The target was the bacterial 3-hydroxyacyl-[acyl-carrier-protein] dehydratase FabZ.

Target sequence: MRFILVDRIVSIEPGKQGSFVKNVSQSEDYFTDHFPQSPIMPGVLILESFDQAAQFFVARSHDFACYPELKQILRASFRHYVVPGDQLNIALQFMREDERGTVIKAHAQVDGRTMAEATLLFSLVQDNRDPESKAHCQRLGELYDLLSSDTVGRAWESLAHRF

Starting minibinder sequence: SRRRRGRVDRTITVEARPGETLRETRLRALAAGDRAFLRAVRENPDARVLREILALRINEARATVTIRIIID

Modelled complex:
């Protein structure tokens, strides 16, 4: 299951916070196996949206010289069901960075109501660790340019191969 | 009383398969949690909204992902 789970980068204030949009579509395959008459976006995909948003937030905050790898979800909670037609507003806040890693708090809202939230711990991977890490940072830069432009449509098929 | 309830508190450890990235292993662990959630919903038709709390840890040295899921 490979989905681009960030449709737009609304803003990134480097090292502080980021704002993202995911439009939840009925046509996505994962709804078929959940409640066919009342489909629900799985919490696992909400967490994947947080991780994808964190890729852009952290990489942009370091000028794409590194990217985050998830080490731990310290806590995630899912309070309300997310359904087709919802627009998720995903907000990330930098909490702290120390020897254990980078801690980011994430939440997803629909019309101002918090649907889910998580606290995530990442390690940072430098772009010069190996050729694959360098390629990943380059692809994040390309995707960032596409997703942060008001005039750019979705290049999600190309993005899915990179995550 | 019969509080055999739909509440779930499970810990699952998933090992990476040959050729599998830890990202893929993480997604398999989370999918197991999603299946547990769906089962809890189906077994509790009177519950309108179940809440889920989740924690996850990746152990790179052992190539494992451990997830704890609480549904109530």
């Amino acid at each position: 299951m490979r989905f681009i789970l960030v449709d737009r980068i609304v803003s990134i204030e480097p090292g502080k916070q980021g704002s993202f949009v995911k439009n939840v579509s009925q046509s996505e395959d994962y709804f078929t196996d959940h409640f066919p008459q009342s489909p629900i976006m799985p919490g696992v995909l909400i967490l994947e949206s947080f991780d994808q948003a964190a890729q852009f937030f952290v990489a942009r905050s370091h000028d794409f010289a590194c990217y985050p790898e998830l080490k731990q979800i310290l806590r995630a909670s899912f309070r309300h069901y997310v359904v087709p037609g919802d627009q998720l507003n995903i907000a990330l806040q930098f909490m702290r960075e120390d020897e254990r890693g980078t801690v980011i708090k994430a939440h997803a809202q629909v019309d101002g109501r918090t649907m889910a939230e998580a606290t995530l711990l990442f390690s940072l991977v430098q772009d010069n660790r190996d050729p694959e890490s360098k390629a990943h940072c380059q692809r994040l830069g390309e995707l960032y340019d596409l997703l942060s432009s008001d005039t750019v449509g979705r290049a999600w098929e190309s993005l899915a191969h990179r995550f | 009383s019969r509080r055999r309830r739909g509440r779930v508190d499970r810990t699952i450890t998933v090992e990476a398969r040959p050729g599998e990235t830890l990202r893929e292993t993480r997604l398999r662990a989370l999918a197991a949690g999603d299946r547990a959630f769906l089962r809890a919903v189906r077994e509790n038709p009177d519950a309108r909204v179940l809440r889920e709390i989740l924690a996850l840890r990746i152990n790179e040295a052992r190539a494992t992902v451990t997830i704890r899921i609480i549904i109530d």

None of these binders was made or tested, so every structure and binding effect described here is a prediction.

The first round paired V49→L with L56→F in the binder's second strand, and the variant was predicted to be far less able to bind than the starting design. V49 had only grazed target R79 and Y81, while L56 had rested against target I73 and shared a backbone hydrogen bond with it. The variant could not be placed reliably on the target. Extra bulk may have disturbed the strand, but neither replacement could be blamed individually.

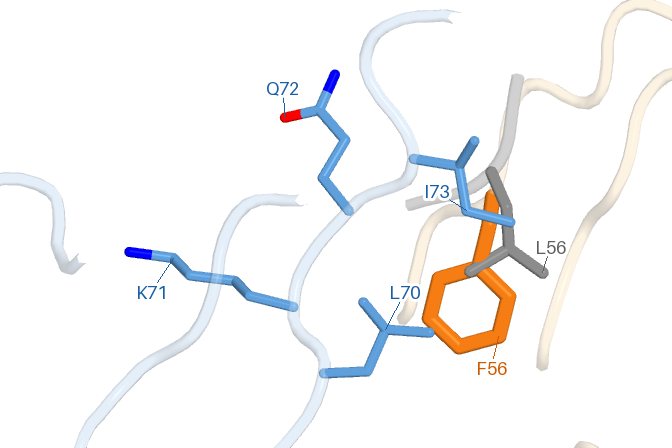
L56→F beside target L70, K71, Q72 and I73, with the old side chain in gray, the new one in orange and the target residues in blue. Only one of the repeated predictions is pictured each time, with dashes for its possible hydrogen bonds; a bond that most other predictions lack is treated as absent in the text.

In the model, E52→K, also made on the starting design, appeared to leave the binder better at binding. Lysine kept the glutamate's backbone hydrogen bond and packing with target F78, and binder L54 now reached F78 too. The strand may have settled more snugly against that ring, although the contacts at position 52 itself did not explain the gain. This became the best design so far.

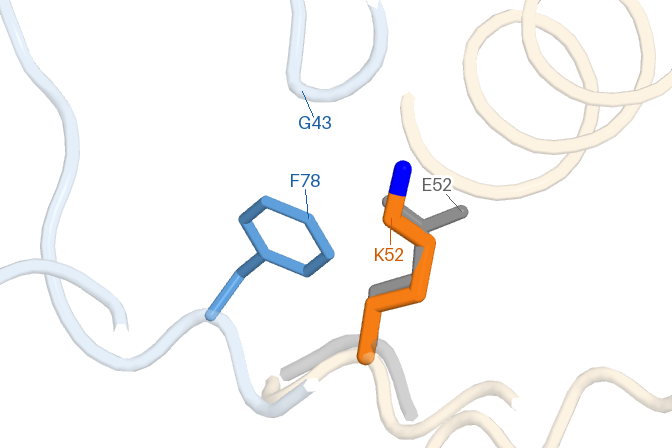
E52→K with target G43 and F78.

With D34→T and I53→E added, predicted affinity went down. In the binder's helix, D34 had lain against target P42, G43 and V44, hydrogen bonding to the backbone of the last two. Threonine merely brushed target H34, and binder L30 and F37 lost touch with target L47 and Y81, respectively. E53 turned a packing contact with target R75 into a salt bridge, which apparently did not make up for the loosened helix.

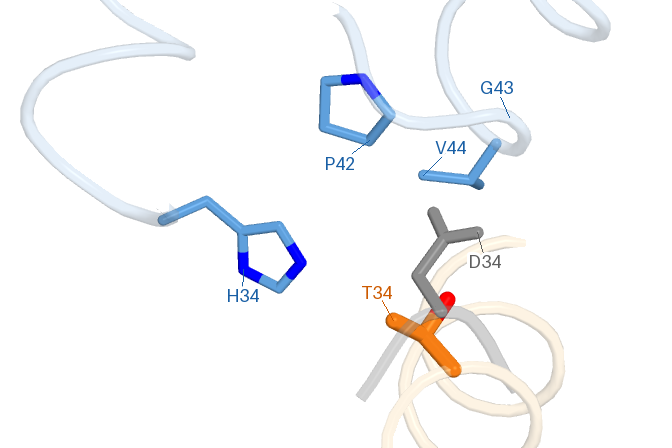
D34→T near target H34, P42, G43 and V44.

The next round combined K52→W and A55→V, and computed affinity came out far behind the best design so far. Tryptophan kept the contacts with target F78 and also reached G43, while valine, like alanine, hardly met target I73 and L74. Binder L30, D34 and L54 lost their packing against target L47, G43 and A76, respectively. The large ring may have crowded D34 away from the glycine, though valine's share was unknown.

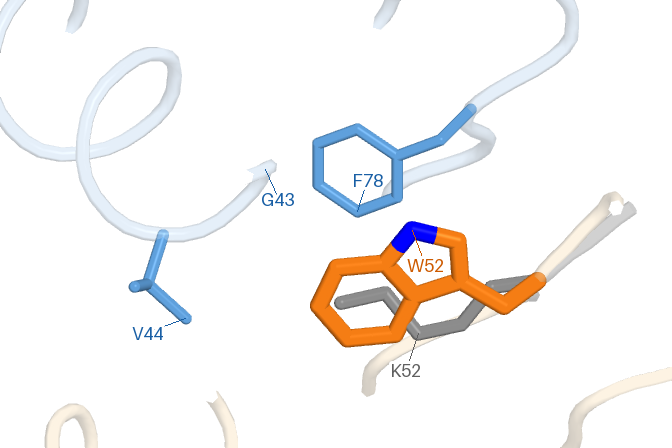
K52→W alongside target G43, V44 and F78.

R23→K was worth a look, as it left predicted binding about where it was. Arginine at this helix position had formed a salt bridge with target E48, and lysine did the same, suggesting that either positive side chain could serve this acidic partner. With nothing gained, the binder kept R23.

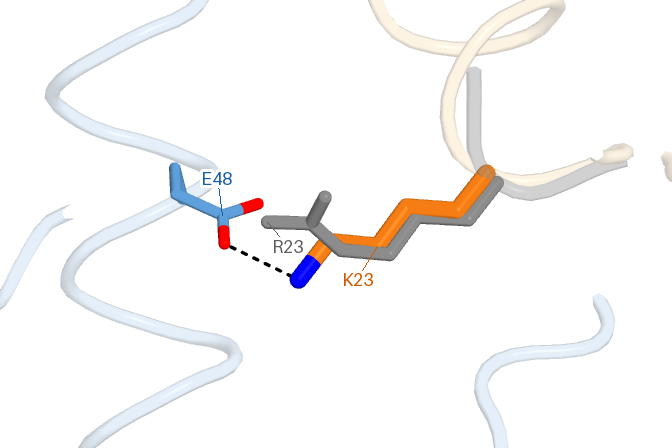
R23→K and target E48.

The variant carrying D34→N and R57→L was expected to be far less able to bind. Asparagine touched only target V44, without the aspartate's hydrogen bonds to the G43 and V44 backbone. Leucine lay against target Q72 as arginine had. Binder L30 also let go of target L47, and binder L54 of target F78. Asparagine resembles aspartate in shape but lacks its charge, so the carboxylate probably mattered, although R57→L could have contributed.

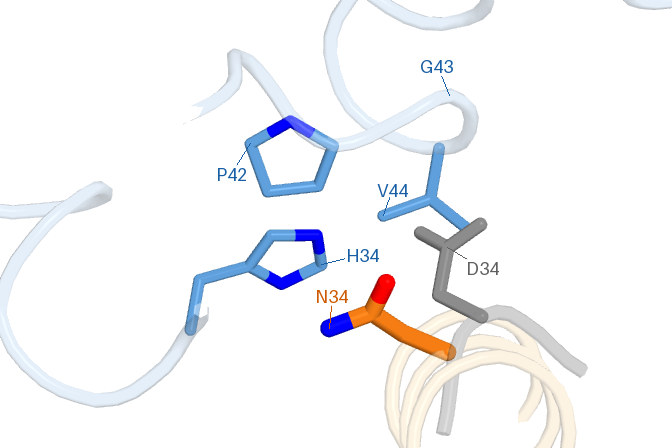
D34→N with target H34, P42, G43 and V44.

Together, K52→S and L54→V appeared to leave the modelled binder worse at binding. The backbone hydrogen bonds to target F78 and A76 survived, but the shorter side chains covered less surface. Serine gave up lysine's packing against F78. Valine still met that ring but lost leucine's packing with target L47, I73 and A76. Either loss might have been responsible, and this round did not separate them.

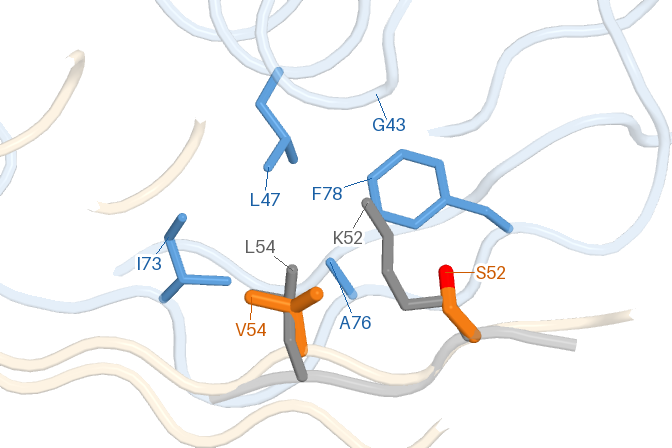
L54→V and K52→S among target G43, L47, I73, A76 and F78.

For D34→K with I58→V, predicted affinity fell steeply. No dependable bound arrangement emerged, leaving no new contacts to compare. I58 had lain against target K71 and paired with its backbone, while D34 had bonded to the backbone of target G43 and V44. Backbone amides near the start of a helix generally welcome a negative side chain, which made lysine a plausible mismatch, though it was not tried alone.

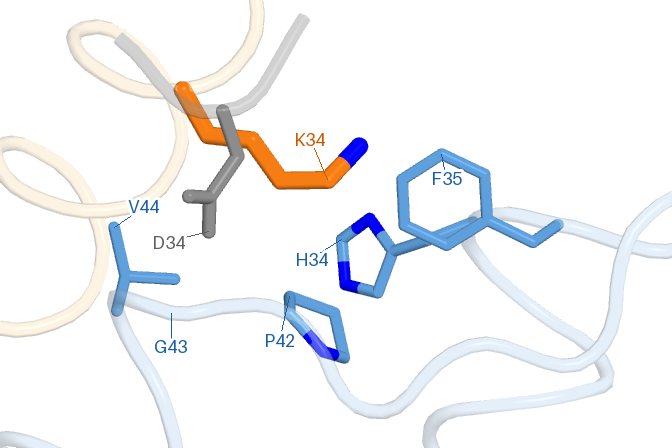
D34→K near target H34, F35, P42, G43 and V44.

The computed affinity of the L56→A variant, set against the best design so far, came out far behind. Alanine retained both the backbone hydrogen bond and the packing with target I73, so the contacts did not explain the drop. The binder kept its leucine.

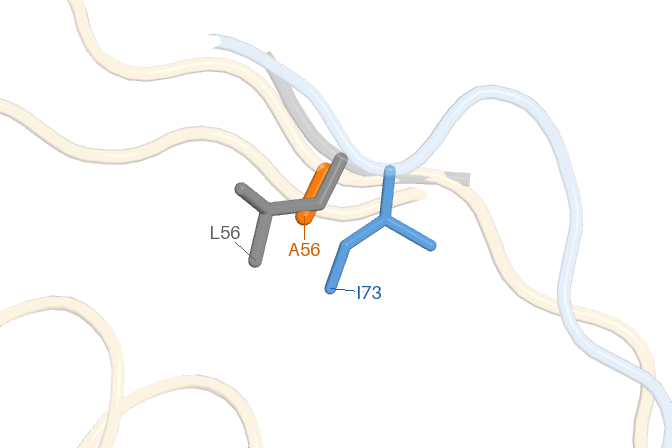
L56→A beside target I73.

The pairing of R23→F and L38→D was worth a look, as it was predicted to impair binding severely. The model found no convincing fit for this variant. Phenylalanine could not reproduce the salt bridge from binder R23 to target E48, and aspartate put a charge where binder L38 had met the nonpolar ring of target F35. Either mismatch could have unseated the helix.

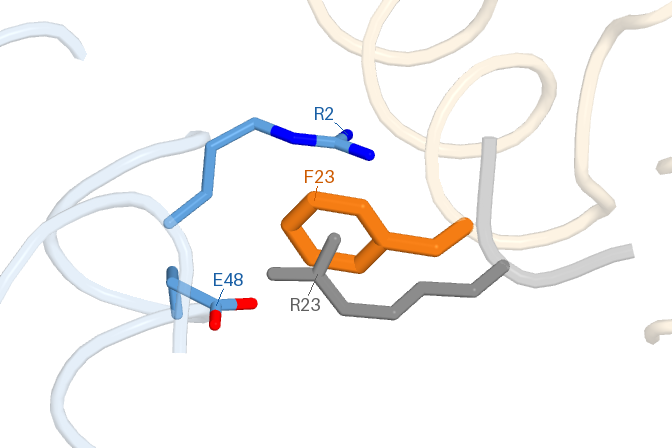
R23→F with target R2 and E48.

F37→L was predicted to leave the binder less able to bind. Phenylalanine had leaned on target Y81, whereas leucine touched F78 instead. Binder D34 lost its packing with target G43 and its hydrogen bond to V44, binder L30 left target L47, and binder R51 came near the similarly charged target R75. The aromatic pairing may therefore have helped position the whole helix.

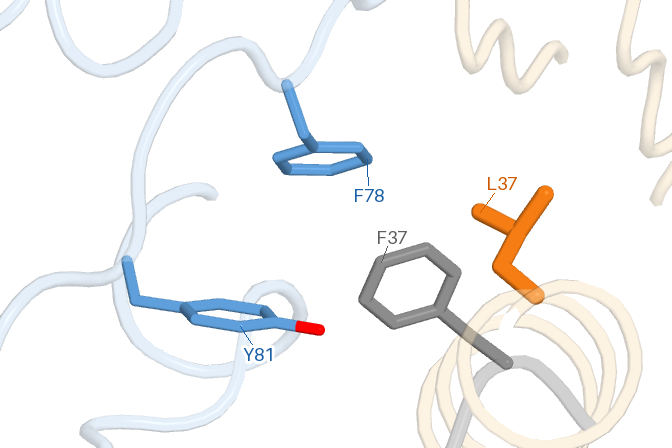
F37→L alongside target F78 and Y81.

In the model, L56→D appeared to leave the binder far worse at binding. Leucine had sat against target I73 and bonded to its backbone, but with aspartate the binder had no trustworthy placement. A charge beside that nonpolar side chain was probably costly, and aspartate is also generally a poor strand former.

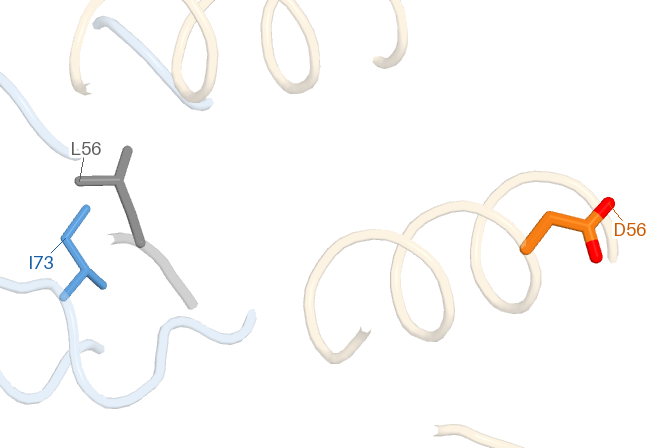
L56→D beside target I73, with the variant laid onto the earlier design's pose.

When L30→M was combined with E60→D, predicted affinity dropped sharply. Methionine touched target V44 and L47 just as leucine had. In the binder's loop, E60 had been close to target E69, another negative charge, while the shorter aspartate made no lasting contact. Binder L54 lost its hold on target F78, but otherwise the contacts offered little explanation for so large a fall.

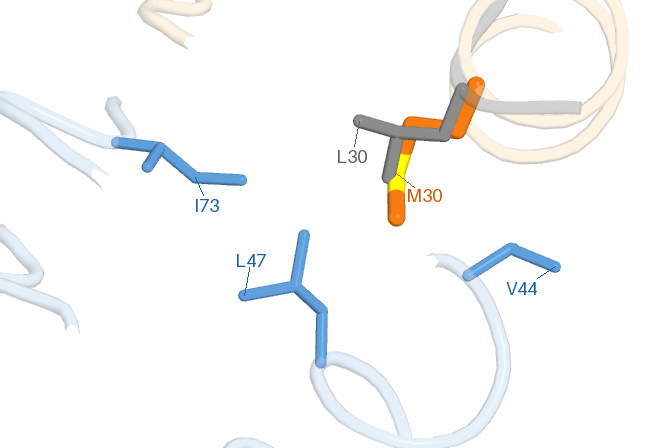
L30→M among target V44, L47 and I73.

The following round joined the reversal K52→E to I58→P, and modelled affinity came out far behind the best design so far. Proline, which has no amide hydrogen, still touched target K71 but lost the backbone bond to it. The strand seemed to slip by a residue: binder R51 and I53 took over the backbone pairing with target F78 and A76, while E52 left F78 to meet target S77 and form a salt bridge with R75. Binder R26 also lost its salt bridge to target E48. Since the starting design had held E52 without slipping, proline was the likelier cause.

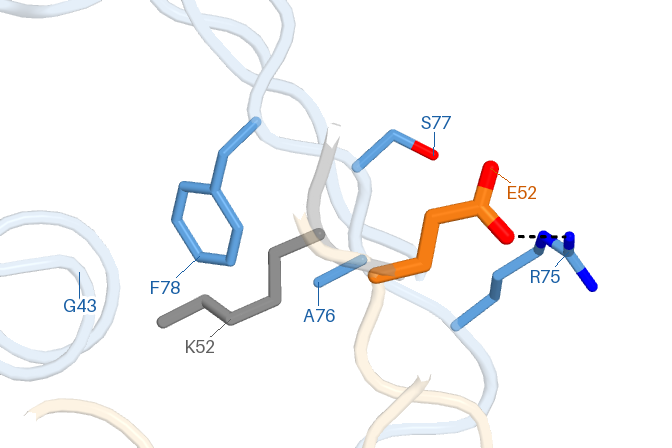
K52→E with target G43, R75, A76, S77 and F78.

G6→I with L54→V was worth a look, as it improved predicted binding. Position 6, in the binder's first strand, had no persistent target contact before or after. Valine again kept the backbone bond to target A76 and the contact with F78 while giving up leucine's wider packing. Binder L22 now touched target E69, binder E60 was no longer near it, and binder R51 approached target R75. Isoleucine and valine both favor strands and may have steadied the fold, but neither was tried alone. Both joined K52 in the best design so far.

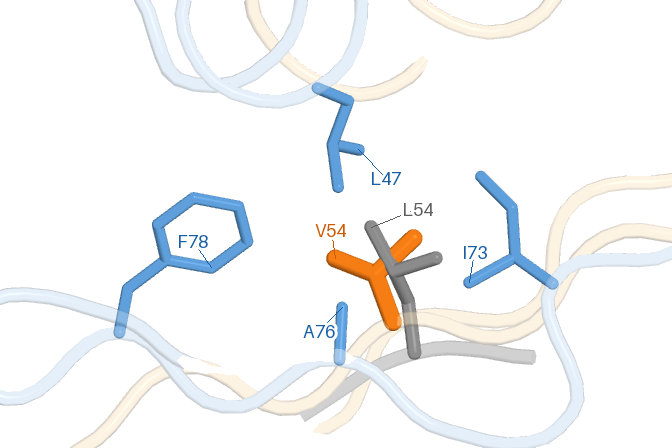
L54→V among target L47, I73, A76 and F78.

On that design, R51→E with the reversal V54→L was expected to leave the binder far less able to bind. R51 had sat near target R75 and R79, but glutamate paired with the backbone of target F78 and lay against it instead of bridging to those arginines. Leucine lost valine's hold on target A76 and F78 and only skimmed L74 and R75. Binder L22 and L30 also parted from target E69 and I73, respectively. The pattern suggested another slip in strand register.

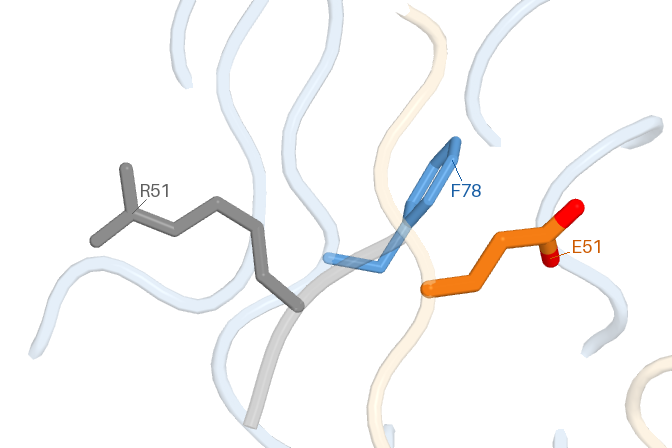
R51→E beside target F78, with the old binder laid onto the new pose.

R51→E was next paired with A55→E, which appeared to leave the modelled binder better at binding. With V54 in place, E51 formed salt bridges to target R75 and R79, rested against R79 and hydrogen bonded to target S77. Position 55 remained at the fringe of the interface, and binder L38 gained contact with target F35. Turning repulsion into attraction was the most plausible source of the gain, though E55 may have helped. Both replacements were carried forward.

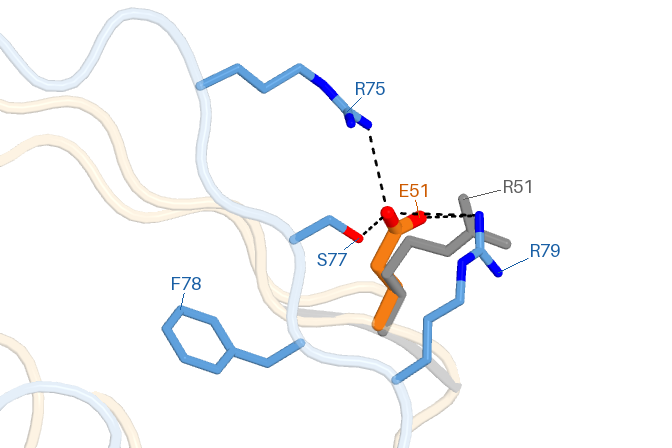
R51→E with target R75, S77, F78 and R79.

For L56→G with R57→V, predicted affinity stayed about the same. Glycine kept the backbone bond to target I73 but lost the packing. Valine still touched target Q72, giving up arginine's hydrogen bond to it but also removing a positive charge near target R100. Binder L22 gained contact with target K71, while binder D34 lost its packing against target G43. Gains and losses may have cancelled, though the contacts did not show why glycine was tolerated here when alanine earlier was not. Neither replacement was kept.

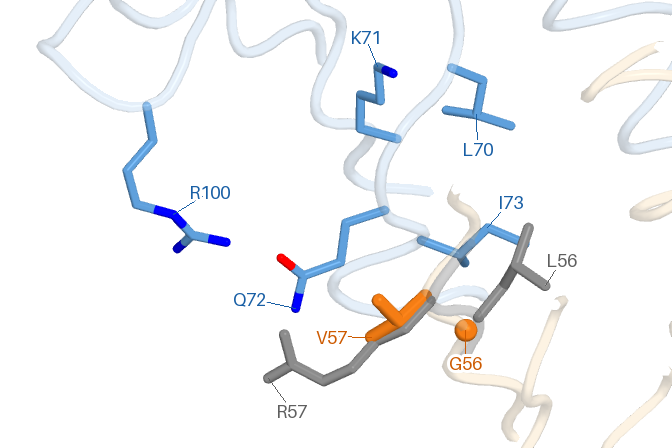
L56→G and R57→V near target L70, K71, Q72, I73 and R100.

The best design overall carried G6→I, R51→E, E52→K, L54→V and A55→E. It was predicted to bind far better than the starting design, with a confidently modelled interface.

Final sequence: SRRRRIRVDRTITVEARPGETLRETRLRALAAGDRAFLRAVRENPDARVLEKIVELRINEARATVTIRIIID

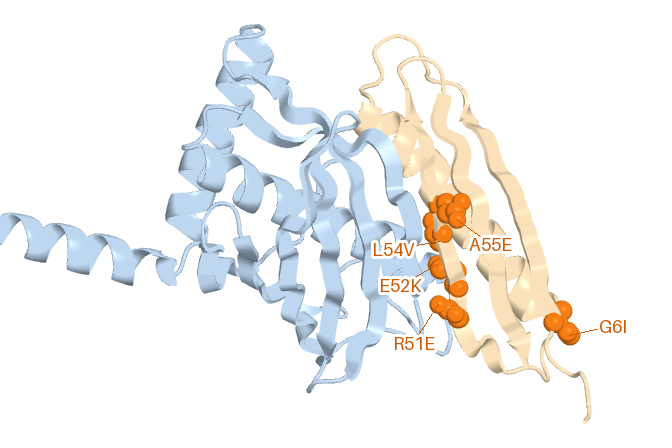
The whole final complex, with the target in pale blue, the binder in pale orange and the side chains that differ from the start as orange spheres.

Against this target, the predictions favored a binder strand held in register, with K52, V54, L56 and I58 paired to the backbone of target F78, A76, I73 and K71. They preferred lysine to glutamate at 52, and an acid at 51 facing target R75 and R79, a benefit seen only alongside V54 and E55. Valine at 54 came out ahead when accompanied by isoleucine at 6, away from the interface. Leucine was the safest choice at 56, although glycine was tolerated together with V57.

Along the binder's helix, the predictions favored positive side chains at 23 and 26 for the acidic patch of target E48 and D51, with lysine or arginine serving at 23. The best design also retained leucine at 30 against target V44, L47 and I73, aspartate at 34 for the backbone of target G43 and V44, phenylalanine at 37 against target Y81, and leucine at 38 against target F35.

The clearest things to avoid were alanine or aspartate at binder position 56 and leucine at 37, each predicted to weaken binding by itself. Every replacement of D34, tryptophan or serine at 52, and proline at 58 also fared poorly, though only tried in pairs. A new salt bridge was not enough to raise predicted affinity when the helix loosened or the strand slipped.